Engineer: The target is the flagellar protein FliL from Planctomycetota, with this sequence: MIDPYKTCCTIVLLAVLALSGCGGEEQVQLDDYLEELELDAPKESVTEVEIGSYRFSCAARHQNSSGRETEPVWVQVRFRLYAGAAHDDESAILAACERHRGMLDDAIITVFRKASIDELSDNRWAALRSKVIDTIRPLLGENRVRQIFFDDFQWEPI

The starting minibinder is: SDYYSPSEEQQEKLIKGLEELAKKFGGETVRKAFRDKLLDKEKEYGLKYAVLYVFGLIVNLARFFGVLSEEEHEKLYKRNIEEMRKIVKEQQ

Structure prediction before any mutation:
């Protein structure tokens, strides 16, 4: 039994892939536009749990859709990282951070060592946030980390 | 009784709303924006939740552009929120 509602959802989302057009507006402007249209979505409230502060250097490249290789740019990256979690999970996350301190920090920095300039300059760091949460969940608890937040995120060429 | 399903006409209206957005911002930009939303919401409560969230944005978009009537929007949005609520409750 195929649910017509879910069928419509699928078809409409697939239509996103077929969109064409040569608009001139920037991603930031579109993100602001969509923010006005955000849902009042059901969700559990979260507590922000500090994971750590990070400052490091890495070599980043622009990604070219034509496949041409670009020269790396050395950048310095800094941010504070927080997990969004249920209040009851806060102490377990903090304990896991202590237990896995070096491994956790290395895993997070490794995500950024592979980052492109496009990912670093993204308005909301969606790809980086997705990669960071995937890498930290095995260490902090698969069901404990609902989301992550960057605070004071800055990057600059050296 | 809470089993509202969109018609093929309403489906076309939703796609028309997407086309209006793509005219303003470009297809590539729109795809990236929705992909980024999908990635964020997938990490919260999984892929089914994320799909519903993005579909809800498209429903709101179609209403914003006036392609979808107020009554059509209310029914689709209410069904969408109900489905999302079920998923959140399943993961508690």
């Amino acid at each position: 039994m195929i649910d017509p509602y879910k069928t419509c959802c699928t078809i409409v989302l697939l239509a996103v892939l077929a969109l064409s057009g040569c608009g001139g507006e920037e991603q930031v402007q579109l993100d602001d536009y969509l923010e006005e249209l955000e849902l009042d979505a059901p969700k559990e409230s979260v507590t922000e749990v500090e994971i750590g502060s990070y400052r490091f250097s890495c070599a980043a490249r622009h990604q070219n859709s034509s496949g041409r290789e670009t020269e790396p740019v050395w950048v310095q990256v800094r941010f504070r990282l927080y997990a969004g979690a249920a209040h009851d999970d806060e102490s377990a996350i903090l304990a896991a951070c202590e237990r896995h301190r070096g491994m956790l920090d290395d895993a997070i920095i490794t995500v950024f060592r592979k980052a492109s300039i496009d990912e670093l300059s993204d308005n909301r760091w969606a790809a980086l946030r997705s990669k960071v949460i995937d890498t930290i969940r095995p260490l902090l608890g698969e069901n404990r980390v609902r989301q992550i937040f960057f605070d004071d995120f800055q990057w600059e060429p050296i | 009784s809470d089993y509202y399903s969109p018609s093929e006409e309403q489906q076309e209206k939703l796609i028309k709303g997407l086309e209006e957005l793509a005219k303003k911002f470009g297809g590539e930009t729109v795809r990236k924006a929705f992909r980024d939303k999908l990635l964020d919401k997938e990490k919260e409560y999984g892929l089914k939740y994320a799909v519903l969230y993005v579909f809800g944005l498209i429903v709101n978009l179609a209403r914003f552009f006036g392609v979808l009537s107020e009554e059509e929007h209310e029914k689709l949005y209410k069904r969408n929120i109900e489905e999302m609520r079920k998923i959140v409750k399943e993961q508690q």

Analyst: Every structure and outcome here is computed, with no lab measurement behind it.

Engineer: What does p.Ile15Val do in the binder's first helix?

Analyst: It is predicted to destabilize the complex severely. Ile15 rests against the target's Ala15, and with valine the binder cannot be placed with any confidence. Valine is just one carbon shorter, so isoleucine's reach may matter opposite so small a partner, though that is only an inference. The starting design remains the template.

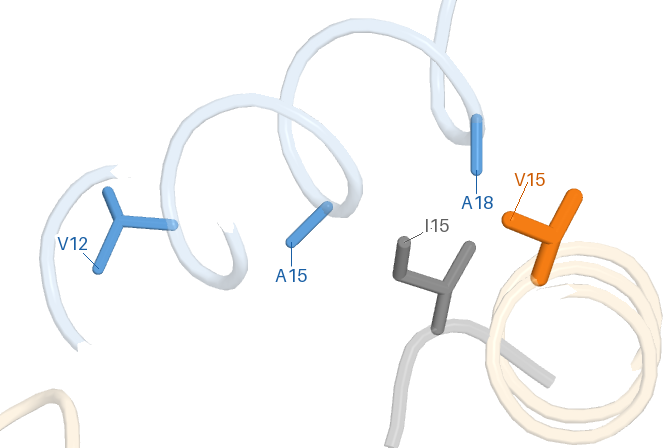
Close-up of p.Ile15Val, with the old side chain in gray, the new one in orange, and target residues Val12, Ala15 and Ala18 in blue. Only one of the repeated predictions is pictured each time, with dashes for its possible hydrogen bonds; the text counts only contacts that most of the models share.

Engineer: And p.Lys37Arg, in the second helix?

Analyst: Computed binding goes up. Lys37 forms a salt bridge with the target's Glu38. Arginine keeps it, adds another to Asp31, hydrogen-bonds to that residue's backbone and lies along Leu34. Its broad guanidinium group can engage several acceptors at once, which probably outweighs sitting near the target's positive Arg124. The binder's Asp40 also gains a salt bridge to Arg124. This design becomes the template.

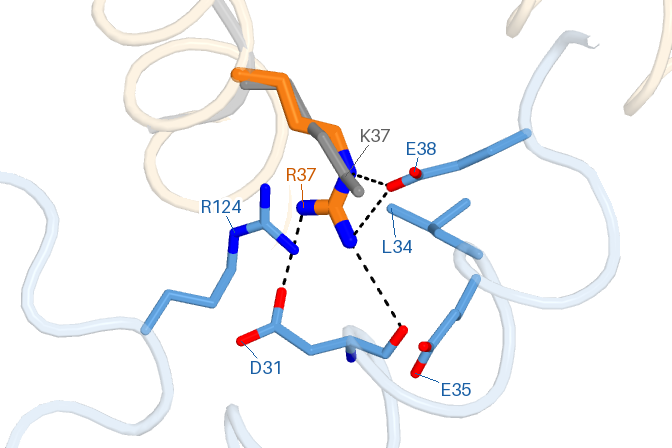
The p.Lys37Arg swap, with target residues Asp31, Leu34, Glu38 and Arg124.

Engineer: One turn back along that helix, how does p.Ala33Tyr fare?

Analyst: It is predicted to be highly damaging. Ala33 touches the target's Leu30. Tyrosine keeps that contact, reaches Leu34 and hydrogen-bonds to Glu38, but the binder's Arg37 loses its own contact with Leu34. The ring may be crowding a space that is already well used, so Ala33 stays.

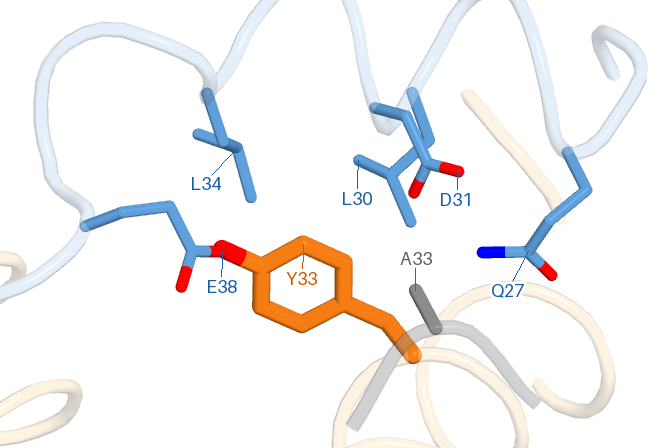
The p.Ala33Tyr swap, with target residues Leu30, Leu34 and Glu38.

Engineer: What about p.Tyr45Asp, at the end of the second helix?

Analyst: This design is expected to be a much weaker binder. Tyr45 lies against the target's Lys43 and Arg146 and hydrogen-bonds to the backbone of the target's Glu44. Aspartate finds the backbone of the target's Ser45 instead, but it gives up the ring's contacts and puts a negative charge beside that glutamate. Both changes plausibly contribute, and the template is unchanged.

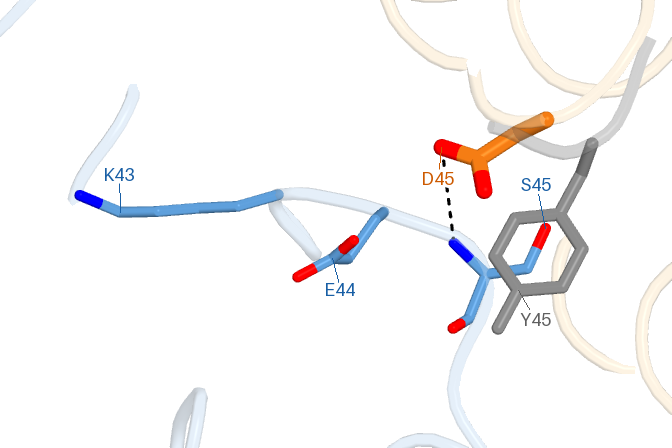
The p.Tyr45Asp swap, with the old binder laid onto the new pose, near target residues Lys43, Glu44 and Ser45.

Engineer: Moving to the third helix, what happens with p.Leu57Phe?

Analyst: Computed binding drops sharply. Leu57 nestles against the target's Leu37 and Glu38, while the phenylalanine design yields no reliable arrangement of the two chains. Both side chains are hydrophobic, so I suspect shape: a rigid ring may not fit where a branched chain does. Leucine is kept.

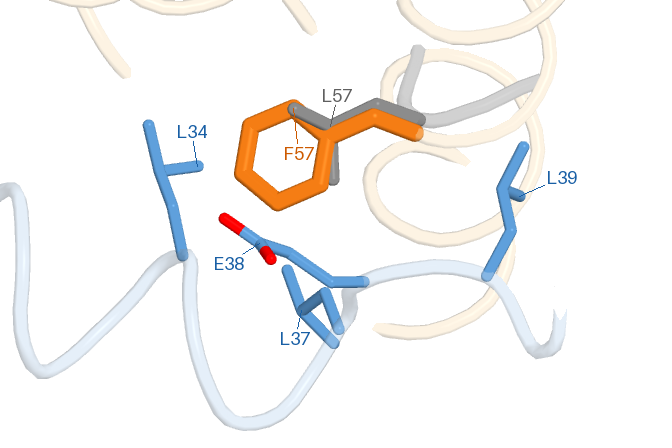
The p.Leu57Phe variant laid onto the template's pose, with target residues Leu34, Leu37, Glu38 and Leu39.

Engineer: And p.Tyr49Val, earlier in the same helix?

Analyst: It is predicted to impair binding greatly. Tyr49 hydrogen-bonds to the backbone of the target's Pro42. Valine is short, has no hydroxyl and makes no lasting contact with the target. That likely removes a tether on this target loop, so the swap is not carried forward.

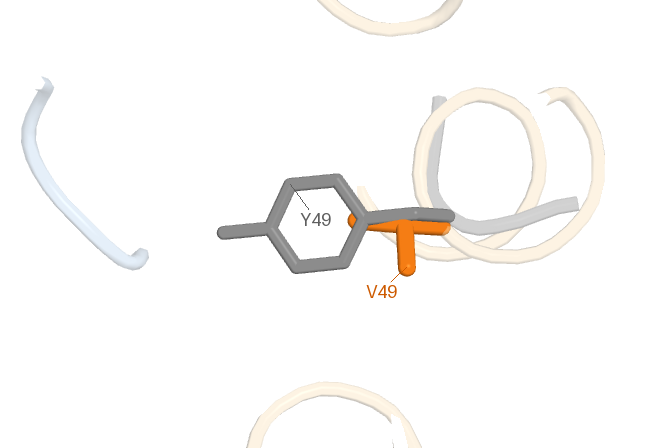
The p.Tyr49Val swap, with the old binder laid onto the new pose and no target residue near enough to be drawn.

Engineer: Back in the second helix, how does p.Lys32Thr compare with the template?

Analyst: The complex is predicted to be strongly destabilized. Lys32 runs alongside the target's Gln27 and ends in a salt bridge with Asp122. Threonine only grazes Gln27, and the bridge disappears. The position seems to need both length and positive charge, although this swap cannot separate the two. Lys32 stays.

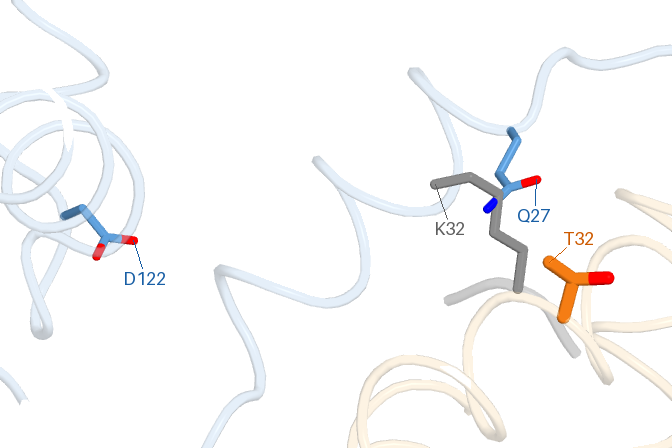
The p.Lys32Thr swap, with target residues Gln27 and Asp122.

Engineer: What does p.Ala33Gln do next door?

Analyst: Computed binding goes down, though less than with tyrosine. Glutamine retains alanine's contact with the target's Leu30 and adds hydrogen bonds to the backbones of Gln27 and Asp31. Meanwhile the binder's Thr29 loses its hold on Gln27 and Leu30. Extra bulk may again disturb a close fit, with a flexible chain easier to accommodate than a ring. The template keeps alanine.

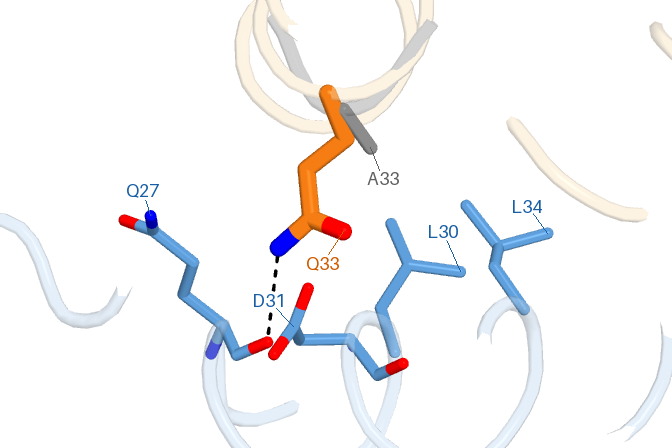
The p.Ala33Gln swap, with target residues Gln27, Leu30 and Asp31.

Engineer: How about p.Glu44Val, late in the binder's second helix?

Analyst: It is predicted to be very damaging. The binder's Glu44 makes a backbone hydrogen bond with Arg146, on a target strand. Valine touches the neighboring Gln147, but that bond is gone. Since the bond involves backbone, the effect may be indirect: valine branches close to the main chain and suits helices poorly, so it could shift the local geometry. Glutamate remains.

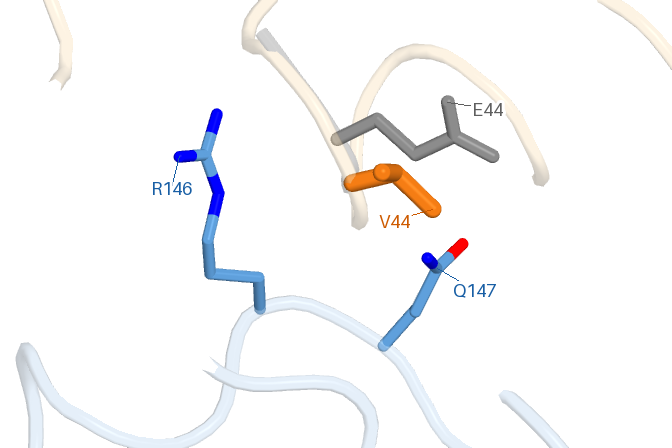
The p.Glu44Val swap, with target residues Arg146 and Gln147.

Engineer: What is the outcome for p.Asn60Leu, in the third helix?

Analyst: It is expected to make a far weaker binder. Asn60 hydrogen-bonds to the backbone of the target's Leu37. Leucine is similar in size, but its side chain cannot form that bond, and it touches the target's Ala41 instead. A hydrophobic contact is apparently a poor substitute for satisfying a backbone group here, so the template stands.

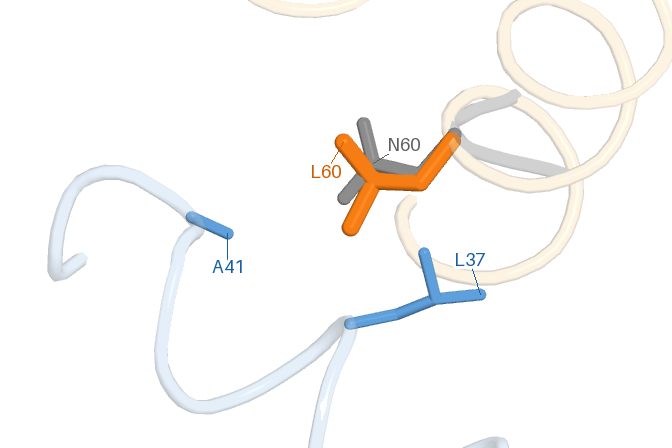
The p.Asn60Leu swap, with the old binder laid onto the new pose, near target residues Leu37 and Ala41.

Engineer: And p.Phe25Val, at the end of the first helix?

Analyst: That swap is predicted to impair binding. Phe25 spreads across the target's Glu25, Gln29 and Leu30, where a loop leads into a helix. Valine reaches only Glu25. The binder's Phe34 and Leu61 each pick up a contact elsewhere, but these seem not to make up for the ring's coverage. Phenylalanine is retained.

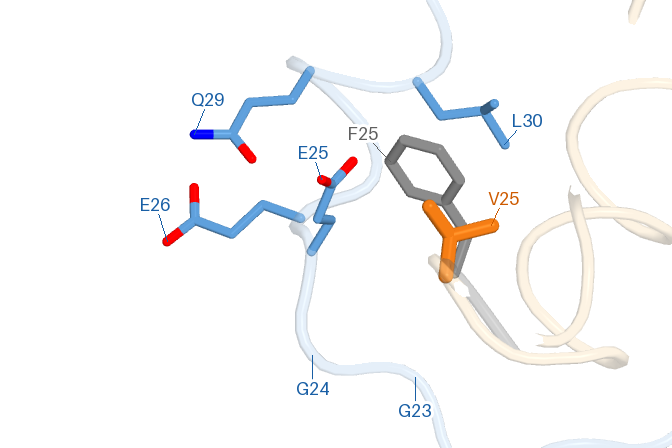
The p.Phe25Val swap, with target residues Glu25, Gln29 and Leu30.

Engineer: What happens when the charge is reversed with p.Arg37Asp?

Analyst: Computed binding falls steeply. Arginine's salt bridges to the target's Asp31 and Glu38 vanish along with its hydrogen bond, and aspartate merely brushes Leu34. Contacts also shift far away, around the binder's Pro6 and Gln11. Together with the lysine result, this suggests that the acidic patch wants a long, positive partner. Arg37 stays.

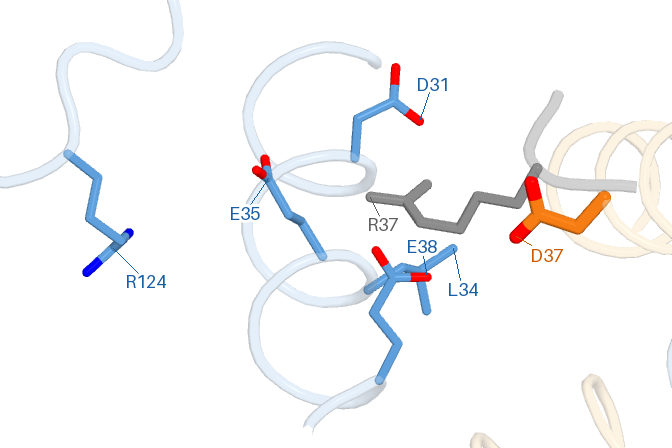
The p.Arg37Asp swap, with target residues Asp31, Leu34, Glu38 and Arg124.

Engineer: How does p.Tyr53Trp do in the third helix?

Analyst: It is predicted to destabilize the complex substantially. In the template, Tyr53 hydrogen-bonds to the target's Glu38 and leans on both Glu38 and Ala41. With tryptophan the placement is too uncertain to read contacts from. The larger ring system and the missing hydroxyl are both possible causes, and tyrosine is kept.

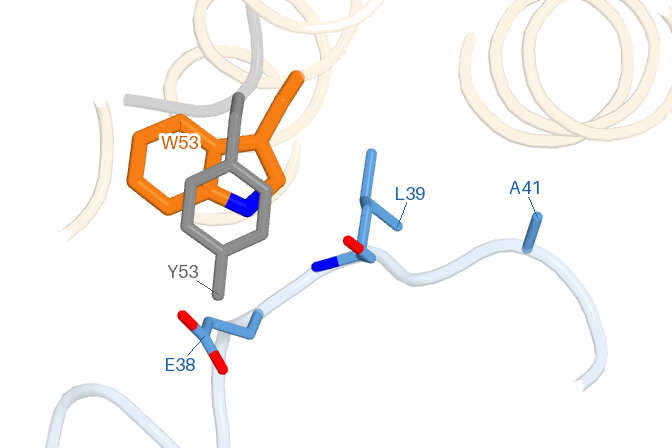
The p.Tyr53Trp swap, with target residues Glu38, Leu39 and Ala41.

Engineer: What about p.Leu39Val, in the binder's second helix?

Analyst: It is predicted to be tolerated, with binding about the same. The binder's Leu39 touches the target's Ser130, which valine hardly reaches. Elsewhere the binder's Tyr77 gains contacts while Tyr45 loses some. The Ser130 contact probably contributes little, but with no clear gain the template keeps leucine.

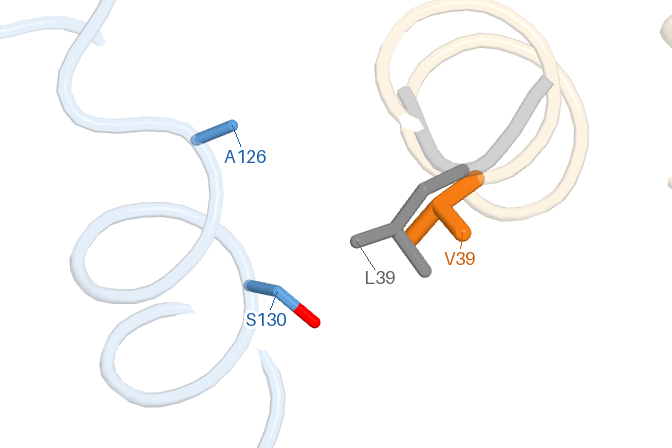
The p.Leu39Val swap, with target residues Ala126 and Ser130.

Engineer: Returning to the binder's position 45, what does p.Tyr45Lys do?

Analyst: It is predicted to be severely damaging. Lysine loses tyrosine's contacts with the target's Lys43 and Arg146, as well as the backbone hydrogen bond, and only skims the target's Glu44. Since both a negative and a positive replacement fare badly, the likely common cause is losing tyrosine's ring and hydrogen bond. Tyr45 remains.

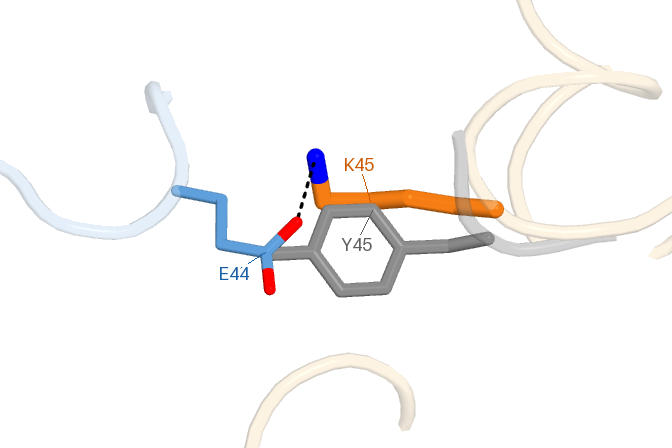
The p.Tyr45Lys swap, with the old binder laid onto the new pose, near the target's Glu44.

Engineer: And p.Phe64Thr, toward the end of the third helix?

Analyst: This design is expected to be a stronger binder. Phe64 sits against the target's Tyr33 and Leu37, and threonine has only a faint contact with either. Other contacts appear, however: the binder's Phe34 meets the target's Leu34, Arg37 lies closer along Asp31, and Asn60 settles against Leu37. Removing the ring may let this target helix seat better, though the contacts do not establish that. This design, carrying Arg37 and Thr64, becomes the template.

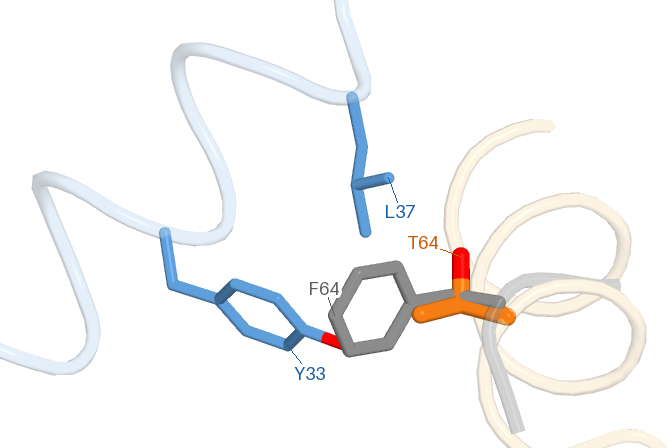
The p.Phe64Thr swap, with target residues Tyr33 and Leu37.

Engineer: On that template, how does p.Ala33Glu fare?

Analyst: Computed binding goes down a long way. Glutamate keeps alanine's contact with the target's Leu30, touches Leu34 and hydrogen-bonds to Gln27, but it brings a negative charge close to Asp31. The binder's Thr29 loses its bond to Gln27, and Arg37 loses some contact with Asp31. Every larger residue tried here does worse than alanine, which points to limited room, perhaps compounded this time by repulsion. The swap is dropped.

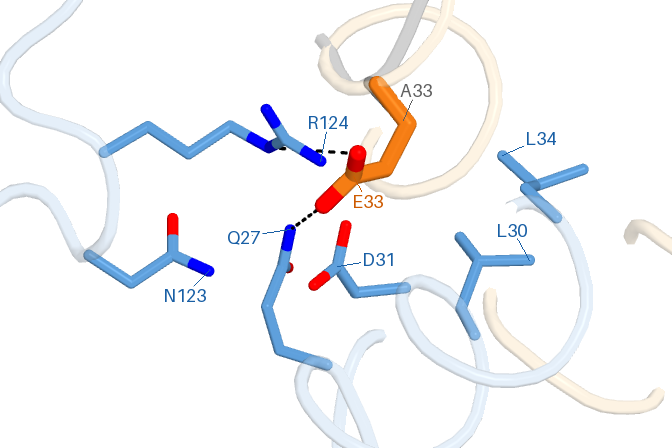
The p.Ala33Glu swap, with target residues Gln27, Leu30, Asp31 and Leu34.

Engineer: Which design comes out best overall?

Analyst: The one with p.Lys37Arg+p.Phe64Thr. It is predicted to bind far better than the starting design, and its modelled interface is confident. Its sequence is: SDYYSPSEEQQEKLIKGLEELAKKFGGETVRKAFRDRLLDKEKEYGLKYAVLYVFGLIVNLARTFGVLSEEEHEKLYKRNIEEMRKIVKEQQ

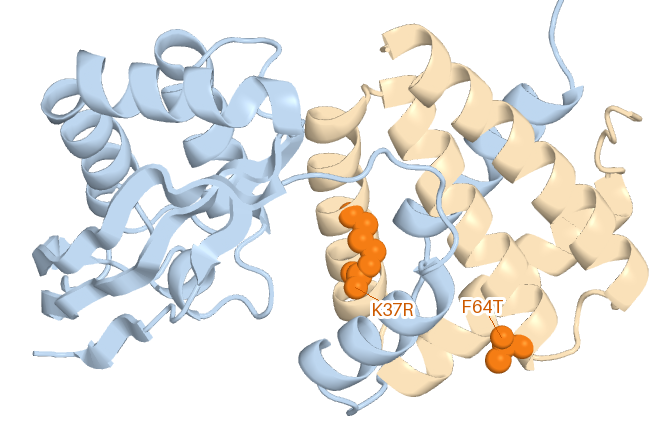
The whole final complex, with the target in pale blue, the binder in pale orange, and the changed side chains, Arg37 and Thr64, as orange spheres.

Engineer: So what does this target want from a binder?

Analyst: The predictions favor long, positive side chains opposite its acidic residues: Arg37 for the target's Asp31 and Glu38, and Lys32 for Asp122. They favor well-fitted hydrophobic residues along its helices, with Ile15 at the target's Ala15, Phe25 over Leu30 and Leu57 against Leu37. They also favor keeping the binder's hydrogen-bonding residues Glu44, Tyr45, Tyr49, Tyr53 and Asn60, most of which engage the target's backbone.

Size matters in both directions. The predictions prefer alanine at binder position 33 and threonine over phenylalanine at 64, while 39 accepts leucine or valine. They argue against larger side chains at 33, 53 and 57, shorter ones at 15, 25 and 32, negative charge facing the target's Asp31, and trading backbone hydrogen bonds for hydrophobic contact.